# Substitutions in a minibinder for the molybdopterin synthase catalytic subunit

Target, molybdopterin synthase catalytic subunit: MSIHVDVTDAVLDPVTALDHCSAPGHGAADLFIGRVRDINLGRQVLAVSYDLHAVLCRNVFSEICAEARQQWGEGIHLWLAHRHGRLEVGEASVIAAASSRHRDESFKACRYLVEQMKHRAPIWKQEHYFDGDSEWVKGHALCGGSGDR

Starting binder: MSAEEVVERLKRKGVVILRNVPEAEKKAREILKALMKWAGVNEARARYSYDENGRVSAIFYFIESGKGVIVVNHDIARNAIRVYWATAEQLQ

Predicted starting complex, target first:
């Protein structure tokens, strides 16, 4: 109803997020788009691959959205989606949006979605640099693996 | 909350979030052991998140079994432990 969460390999559509984040009584909406950049750690990036567990991520996203409603109002509309797979420079990896009666709630809720997702969601990435790929995050029994910086 | 209580709450609600946990590393290991026992497995996989200084900021332990997938997230920076269960039914 007021909350939409998704994890998908399809291109993310910011217009759909804004359509969801609207209501006659909502005077404000905010949108965040996270895109693949062409540079990371001083190296030229060609693409980024995202690895995630779709069901676990949707569960995390739903909990984050429920928390935001508890903090900024049961009537706010929330949209949080993350793309997985290989993304080229300029493509959106994440869209977060919020709408609310007044602007303060939408600013705060939208920021909360983004920041909590970055802290809590089991999402990893591998940069594909012009001069060689970063290490993929390794799984192992109980511990180990590497991440990017 | 004891590791056994975490297991029982996870069964009921599919999520357990603990904040400001004393000795969080030890507690996370206790919770991980209890969940692995309940799931009937003897290993779990770990993945790391890093802060801008290259230090480990969080660990995600994945327990894969016939019950589905359970993740134990030890958020080192925030001293929190979050447990989520994607049931076998949800994975279908």
């Amino acid at each position: 109803m007021s909350i939409h969460v998704d994890v998908t390999d399809a291109v993310l559509d910011p217009v759909t997020a804004l359509d969801h984040c609207s209501a006659p009584g909502h005077g404000a909406a905010d949108l965040f788009i996270g895109r693949v950049r062409d540079i990371n750690l001083g190296r030229q990036v060609l693409a980024v691959s995202y690895d995630l567990h779709a069901v676990l991520c949707r569960n995390v996203f739903s909990e984050i959205c429920a928390e935001a409603r508890q903090q900024w109002g049961e009537g706010i509309h929330l949209w949080l989606a993350h793309r997985h797979g290989r993304l080229e420079v300029g493509e959106a990896s994440v869209i977060a949006a919020a709408s609310s009666r007044h602007r303060d709630e939408s600013f705060k809720a939208c920021r909360y979605l983004v920041e909590q997702m970055k802290h809590r969601a089991p999402i990893w990435k591998q940069e594909h640099y012009f001069d060689g790929d970063s290490e993929w995050v390794k799984g192992h029994a109980l511990c180990g693996g590497s991440g990017d910086r | 909350m004891s590791a056994e209580e975490v297991v029982e709450r996870l069964k009921r609600k599919g999520v357990v979030i603990l904040r400001n946990v004393p000795e969080a590393e030890k507690k996370a290991r206790e919770i991980l052991k209890a969940l692995m026992k309940w799931a009937g497995v003897n290993e779990a996989r770990a993945r790391y998140s890093y802060d801008e200084n290259g230090r480990v900021s969080a660990i995600f332990y994945f327990i894969e079994s016939g019950k589905g997938v359970i993740v134990v997230n030890h958020d080192i920076a925030r001293n929190a432990i979050r447990v989520y269960w994607a049931t076998a039914e949800q994975l279908q």

All structures and outcomes here come from computational prediction, not measurement, and real binding may differ.

## Trial 1: R47W

The binder's Arg47 formed a salt bridge with the target's Asp51 and lay against its Trp124. Predicted engagement of the target by the R47W variant waned sharply, and no reliable complex emerged. Tryptophan cannot pair with a carboxylate, so the lost charge or the added bulk may have been responsible.

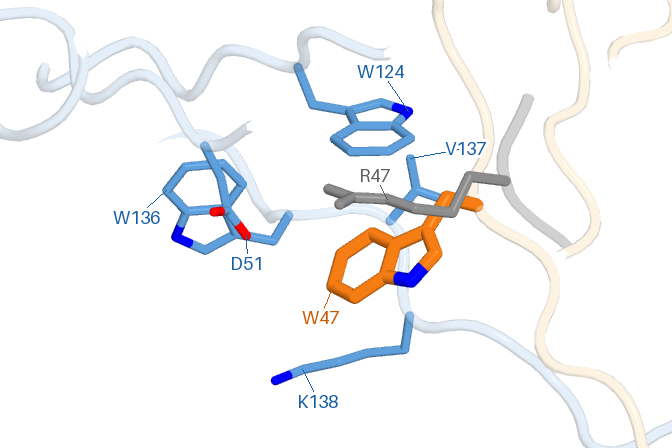
R47W near Asp51 and Trp124, with the old side chain gray, the new one orange and target residues blue. Here and below, any dashes link polar atoms that lie close in one sampled model; the discussion ignores those that don't recur across predictions.

## Trial 2: A46T and Q90Y

The binder's Ala46 shared a backbone hydrogen bond with the target's His140, while Gln90, in a binder loop, touched Val55. Modelled binding after both substitutions was far worse than that of the best design so far, still the starting sequence. The binder's placement became uncertain. Either larger side chain might have crowded the interface.

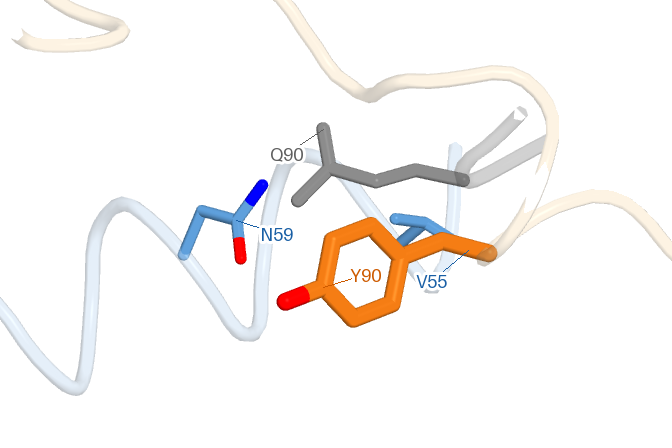
Q90Y near the target's Val55 and Asn59.

## Trial 3: I17E

Ile17, on the binder's first strand, rested against the target's Glu63. I17E, compared with the best design so far, was predicted to reduce affinity greatly. The new glutamate sat near the target's Glu67, and the binder shifted, losing contacts that included its Arg19 salt bridge to Glu67. Repulsion from this acidic helix was the likely cause.

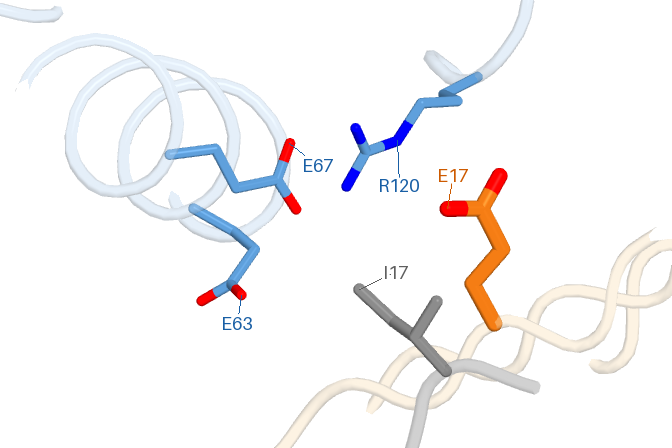
I17E with the target's Glu63, Glu67 and Arg120.

## Trial 4: R78H

The binder's loop residue Arg78 lay against the target's His119 and hydrogen-bonded to it. Computed engagement by the R78H variant fell steeply, leaving no dependable binding geometry. Histidine is shorter and usually neutral, so it may have failed to reach His119, although that contact alone hardly explained so large a loss.

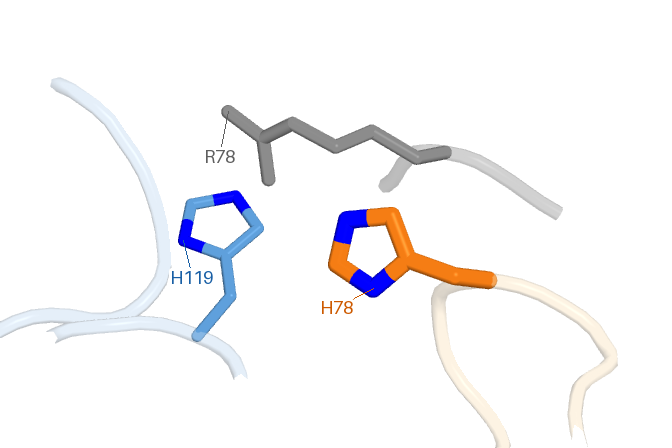
R78H beside the target's His119.

## Trial 5: N53I and A86S

The binder's loop residue Asn53 had no persistent target contact, whereas Ala86 nestled against the target's Val55 and Leu56. Predicted binding was much worse than that of the best design so far, with no well-defined complex. A hydroxyl may have suited that nonpolar patch poorly, but isoleucine could also have disturbed the loop.

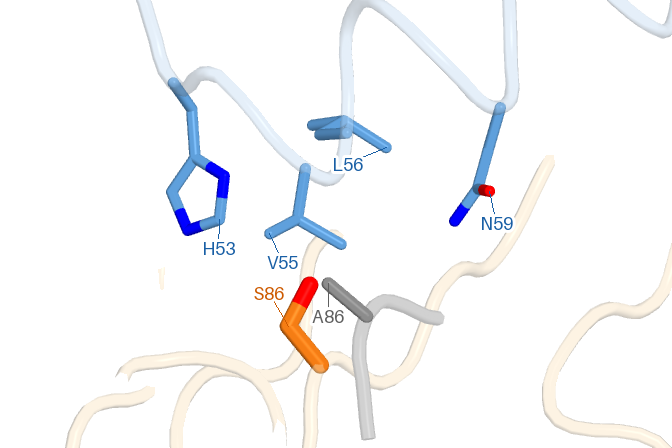
A86S near the target's Val55 and Leu56.

## Trial 6: A44V and Y84F

The binder's Ala44 made a backbone hydrogen bond with the target's Leu142, and Tyr84 touched Val60 and hydrogen-bonded to Arg120. The pair, compared with the best design so far, was expected to lower affinity severely. The binder could not be placed with confidence. Phenylalanine lacks the hydroxyl that bonded to Arg120, but the trial did not separate the two substitutions.

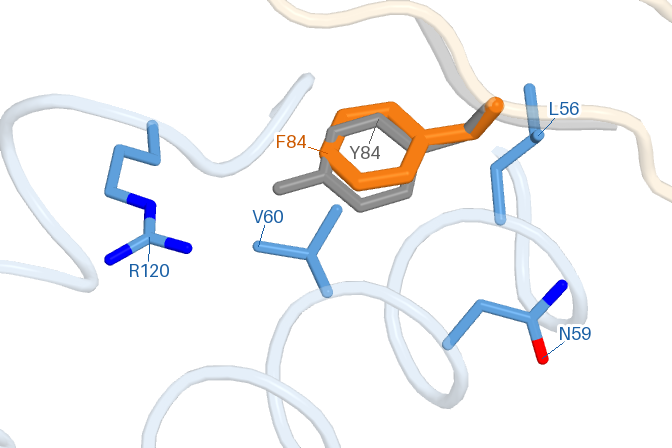
Y84F, overlaid on the earlier pose, near the target's Val60 and Arg120.

## Trial 7: R47L and G54Y

The binder's Arg47 contacted the target's Asp51 and Trp124, while its loop residue Gly54 had no regular partner. Modelled engagement by this variant dropped drastically, and its position on the target was unresolved. Leucine, like tryptophan, removed the charge, again suggesting that the salt bridge mattered. Replacing a flexible glycine may also have contributed.

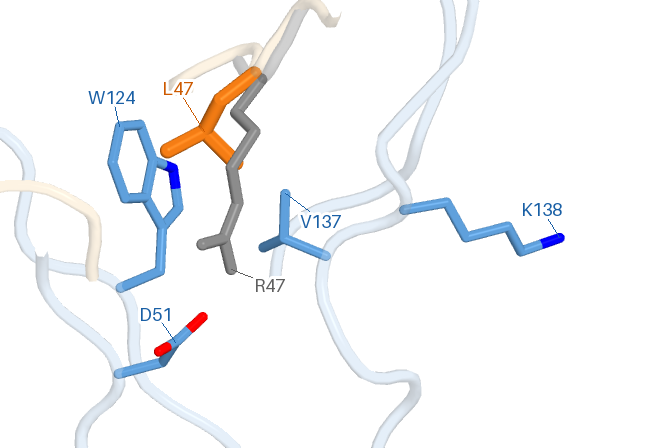
R47L, superimposed on the earlier pose, near the target's Asp51 and Trp124.

## Trial 8: R82Y

Arg82, on the binder's fifth strand, pressed against the target's Arg120, bringing two positive charges together. Predicted binding after R82Y was better than that of the best design so far, and the substitution was carried forward.

Tyr82 lay against both His119 and Arg120. Elsewhere, the binder's Asn73 gained a hydrogen bond to the His119 backbone, Gln90 gained one to Asn59, and Tyr84 reached Glu63. The neutral ring probably relieved repulsion while offering a flat face to the target's arginine.

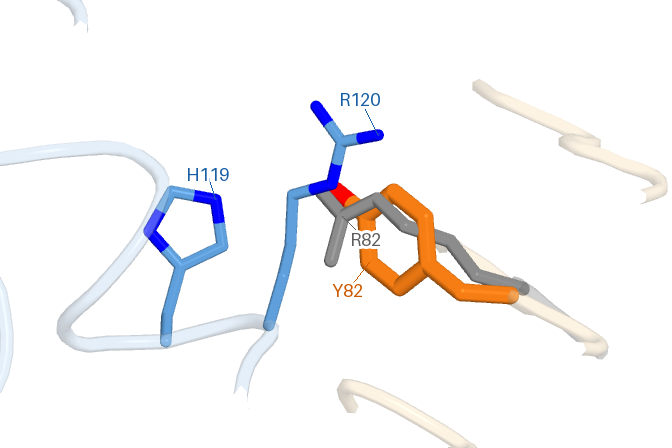
R82Y beside the target's His119 and Arg120.

## Trial 9: A86V and L91V

The binder's Ala86 touched the target's Val55 and Leu56, and Leu91 also met Val55. These substitutions, compared with the best design so far, were predicted to weaken affinity considerably.

Val86 kept both neighbors, but the shorter Val91 lost its contact, and the binder's Phe62 parted from Leu56 and Pro122. Extra bulk at position 86, reduced reach at 91, or both may have loosened this hydrophobic cluster.

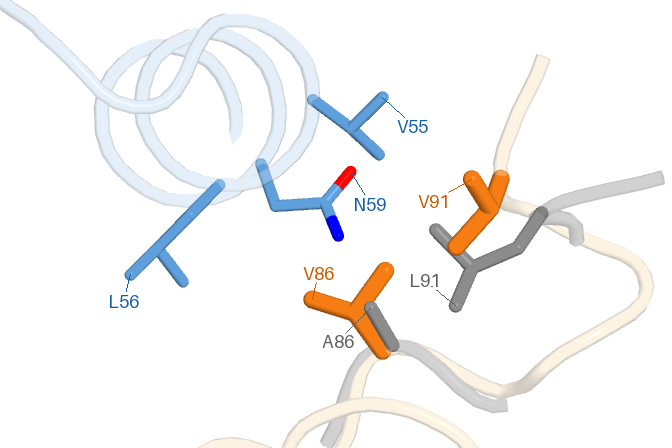
A86V and L91V near the target's Val55 and Leu56, with the old binder overlaid on the new pose.

## Trial 10: A44V and S49K

Both positions lay on the binder's second strand. Ala44 by now had no consistent target contact, and Ser49 touched the target's Lys138. Computed engagement by the variant intensified, and both substitutions were kept.

Val44 restored the backbone hydrogen bond with Leu142 and leaned against that residue. Lys49 ran alongside Trp124 and hydrogen-bonded to the backbones of Ala121 and Ile123, as suits a long chain tipped with an amino group. Either could have driven the gain. A44V, also present in trial 6, was evidently acceptable in this setting.

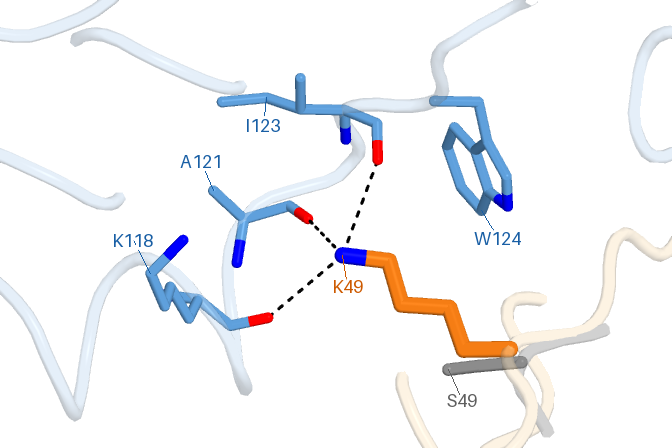
S49K near the target's Ala121, Ile123 and Trp124, with the old binder overlaid on the new pose.

## Trial 11: A46Y and W85D

The binder's Ala46 paired through its backbone with the target's His140, and Trp85 made a backbone hydrogen bond to Asn59. Expected binding was far poorer than that of the best design so far.

The binder shifted, Tyr46 had no lasting contact, and Asp85 only grazed Asn59. Tyrosine may have disrupted the strand pairing, or aspartate, a poor strand former, may have unsettled the binder's sheet.

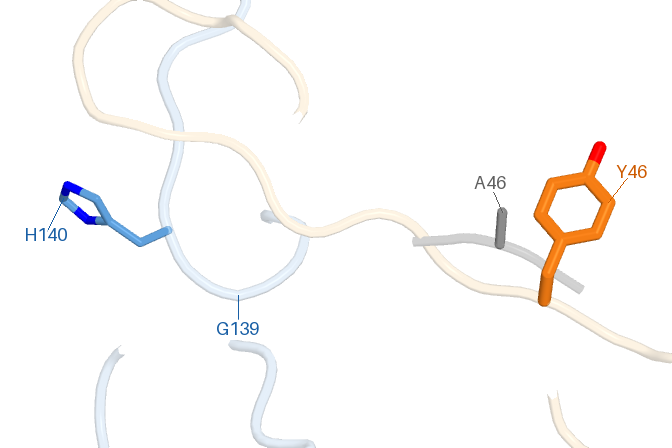
A46Y near the target's Gly139 and His140.

## Trial 12: R55K

Arg55, in a binder loop, had no sustained contact with the target. R55K, compared with the best design so far, was predicted to roughly preserve affinity, and it was not adopted. Lys55 likewise found no partner, though the binder's placement shifted. Conserving the charge away from the interface probably cost little.

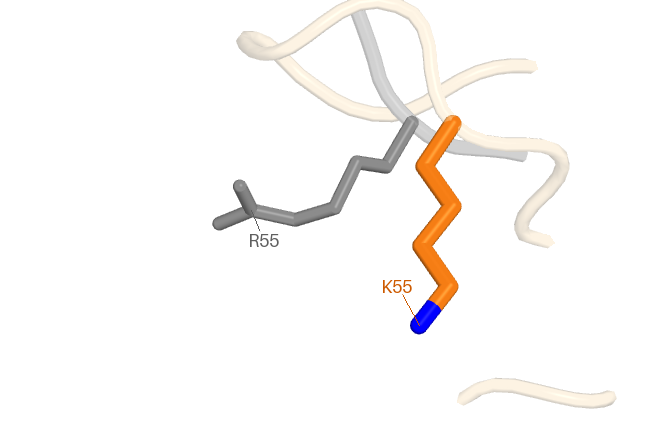
R55K, with no target residue close enough to show.

## Trial 13: F60Q

Phe60, on the binder's third strand, sat against the target's Arg120, Ala121, Pro122 and Trp124. Modelled engagement by the F60Q variant declined steeply.

Gln60 hydrogen-bonded to Trp124 and the Ala121 backbone, but the binder's Tyr48 lost its bond to Trp124, and Lys49 lost contacts with Ile123 and Trp124. The new polar bonds apparently could not replace a broad ring that covered this surface and supported its neighbors.

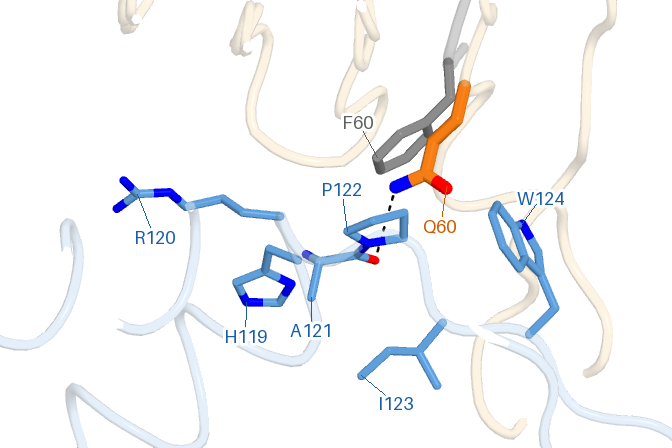
F60Q near the target's Arg120, Ala121, Pro122 and Trp124.

## Trial 14: Y48K and V71M

The binder's Tyr48 made a backbone hydrogen bond to the target's Trp124 and touched His140, while Val71, on the fourth strand, met Leu56. Predicted binding surpassed that of the best design so far, and both substitutions were retained.

Lys48 kept the backbone bond but gave up the His140 contact. Met71 reached Pro122 as well as Leu56. Its longer nonpolar chain plausibly filled that space better, though neither substitution was tested alone.

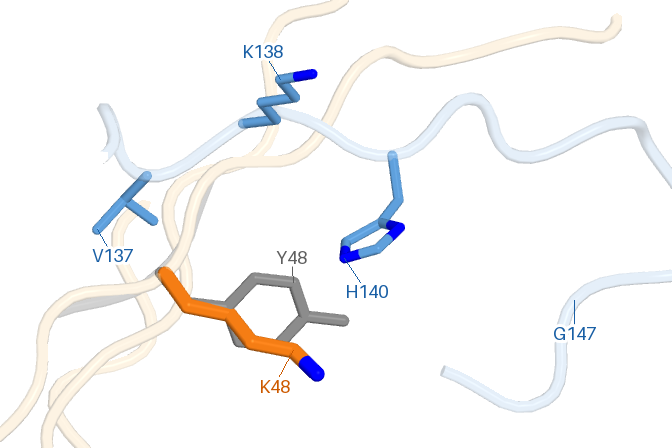
Y48K near the target's Val137, Lys138 and His140.

## Trial 15: M71K

The binder's Met71 contacted the target's Leu56 and Pro122. M71K, compared with the best design so far, was expected to cut affinity sharply, and no trustworthy complex was obtained. Lysine has similar reach but probably placed a charge in a hydrophobic site that had accepted both valine and methionine.

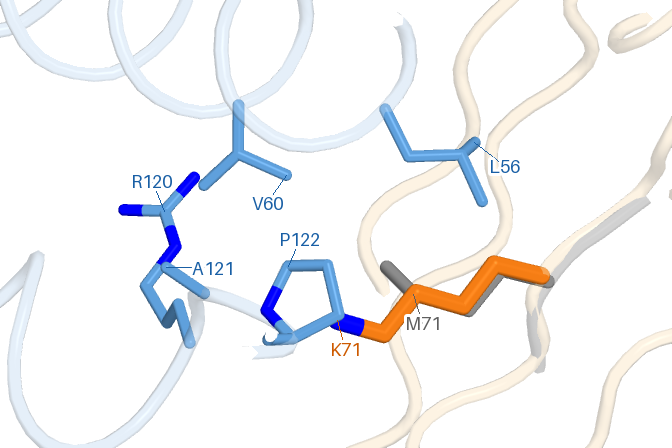
M71K, overlaid on the earlier pose, near the target's Leu56 and Pro122.

## Trial 16: N42L and Y84S

The binder's loop residue Asn42 shared a backbone hydrogen bond with the target's Gly144. Tyr84 touched Asn59, Val60 and Glu63 and hydrogen-bonded to Arg120. Computed engagement by the variant stayed about the same, and the pair was not carried forward.

Leu42 only brushed Gly144, and Ser84 hydrogen-bonded to Glu63. The binder's Arg19 traded its Glu67 salt bridge for a hydrogen bond to Gln116, Arg78 bonded to His119, and Ile17 left Glu63. Gains and losses may have balanced, so tyrosine at position 84 appeared dispensable here.

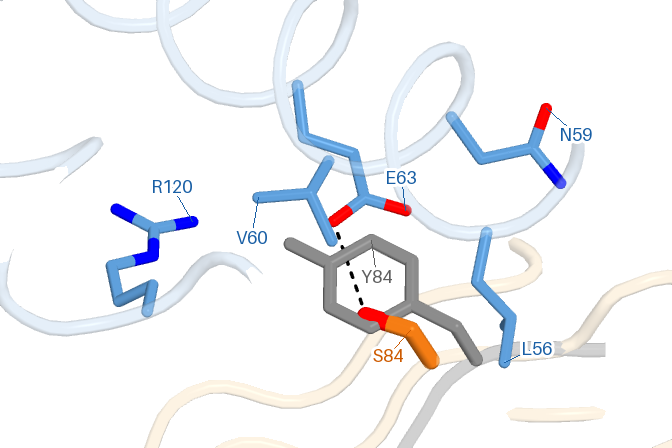
Y84S near the target's Val60, Glu63 and Arg120.

## The resulting design

The best design overall came from trial 14 and carried A44V, Y48K, S49K, V71M and R82Y. It had a confidently modelled interface and was predicted to bind far better than the starting design.

Final binder: MSAEEVVERLKRKGVVILRNVPEAEKKAREILKALMKWAGVNEVRARKKYDENGRVSAIFYFIESGKGVIMVNHDIARNAIYVYWATAEQLQ

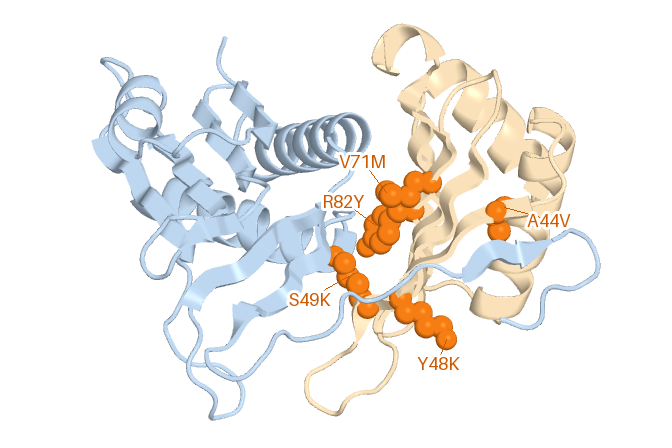
The final complex, with the target pale blue, the binder pale orange and side chains differing from the start as orange spheres.

## What this target wants from a binder

The predictions favored a hydrophobic center, with the binder's Phe60, Phe62 and Met71 together covering the target's Leu56, Pro122 and Trp124. A polar residue at 60 or a charge at 71 was strongly disfavored. Small Ala86 and longer Leu91 covered the target's Val55, although neither was varied alone.

Along the binder's second strand, they favored backbone bonds from positions 44, 46 and 48 to the target's Leu142, His140 and Trp124. The preferred design had Arg47 opposite Asp51 and Lys49 reaching the target's backbone. Larger residues at 46 fared badly, though always alongside another substitution.

At the edges, the predictions favored arginine over histidine at binder position 78, beside the target's His119, and a neutral aromatic at 82, beside Arg120. They argued against pairing like charges, whether arginine at 82 or glutamate at 17 near the target's Glu63 and Glu67.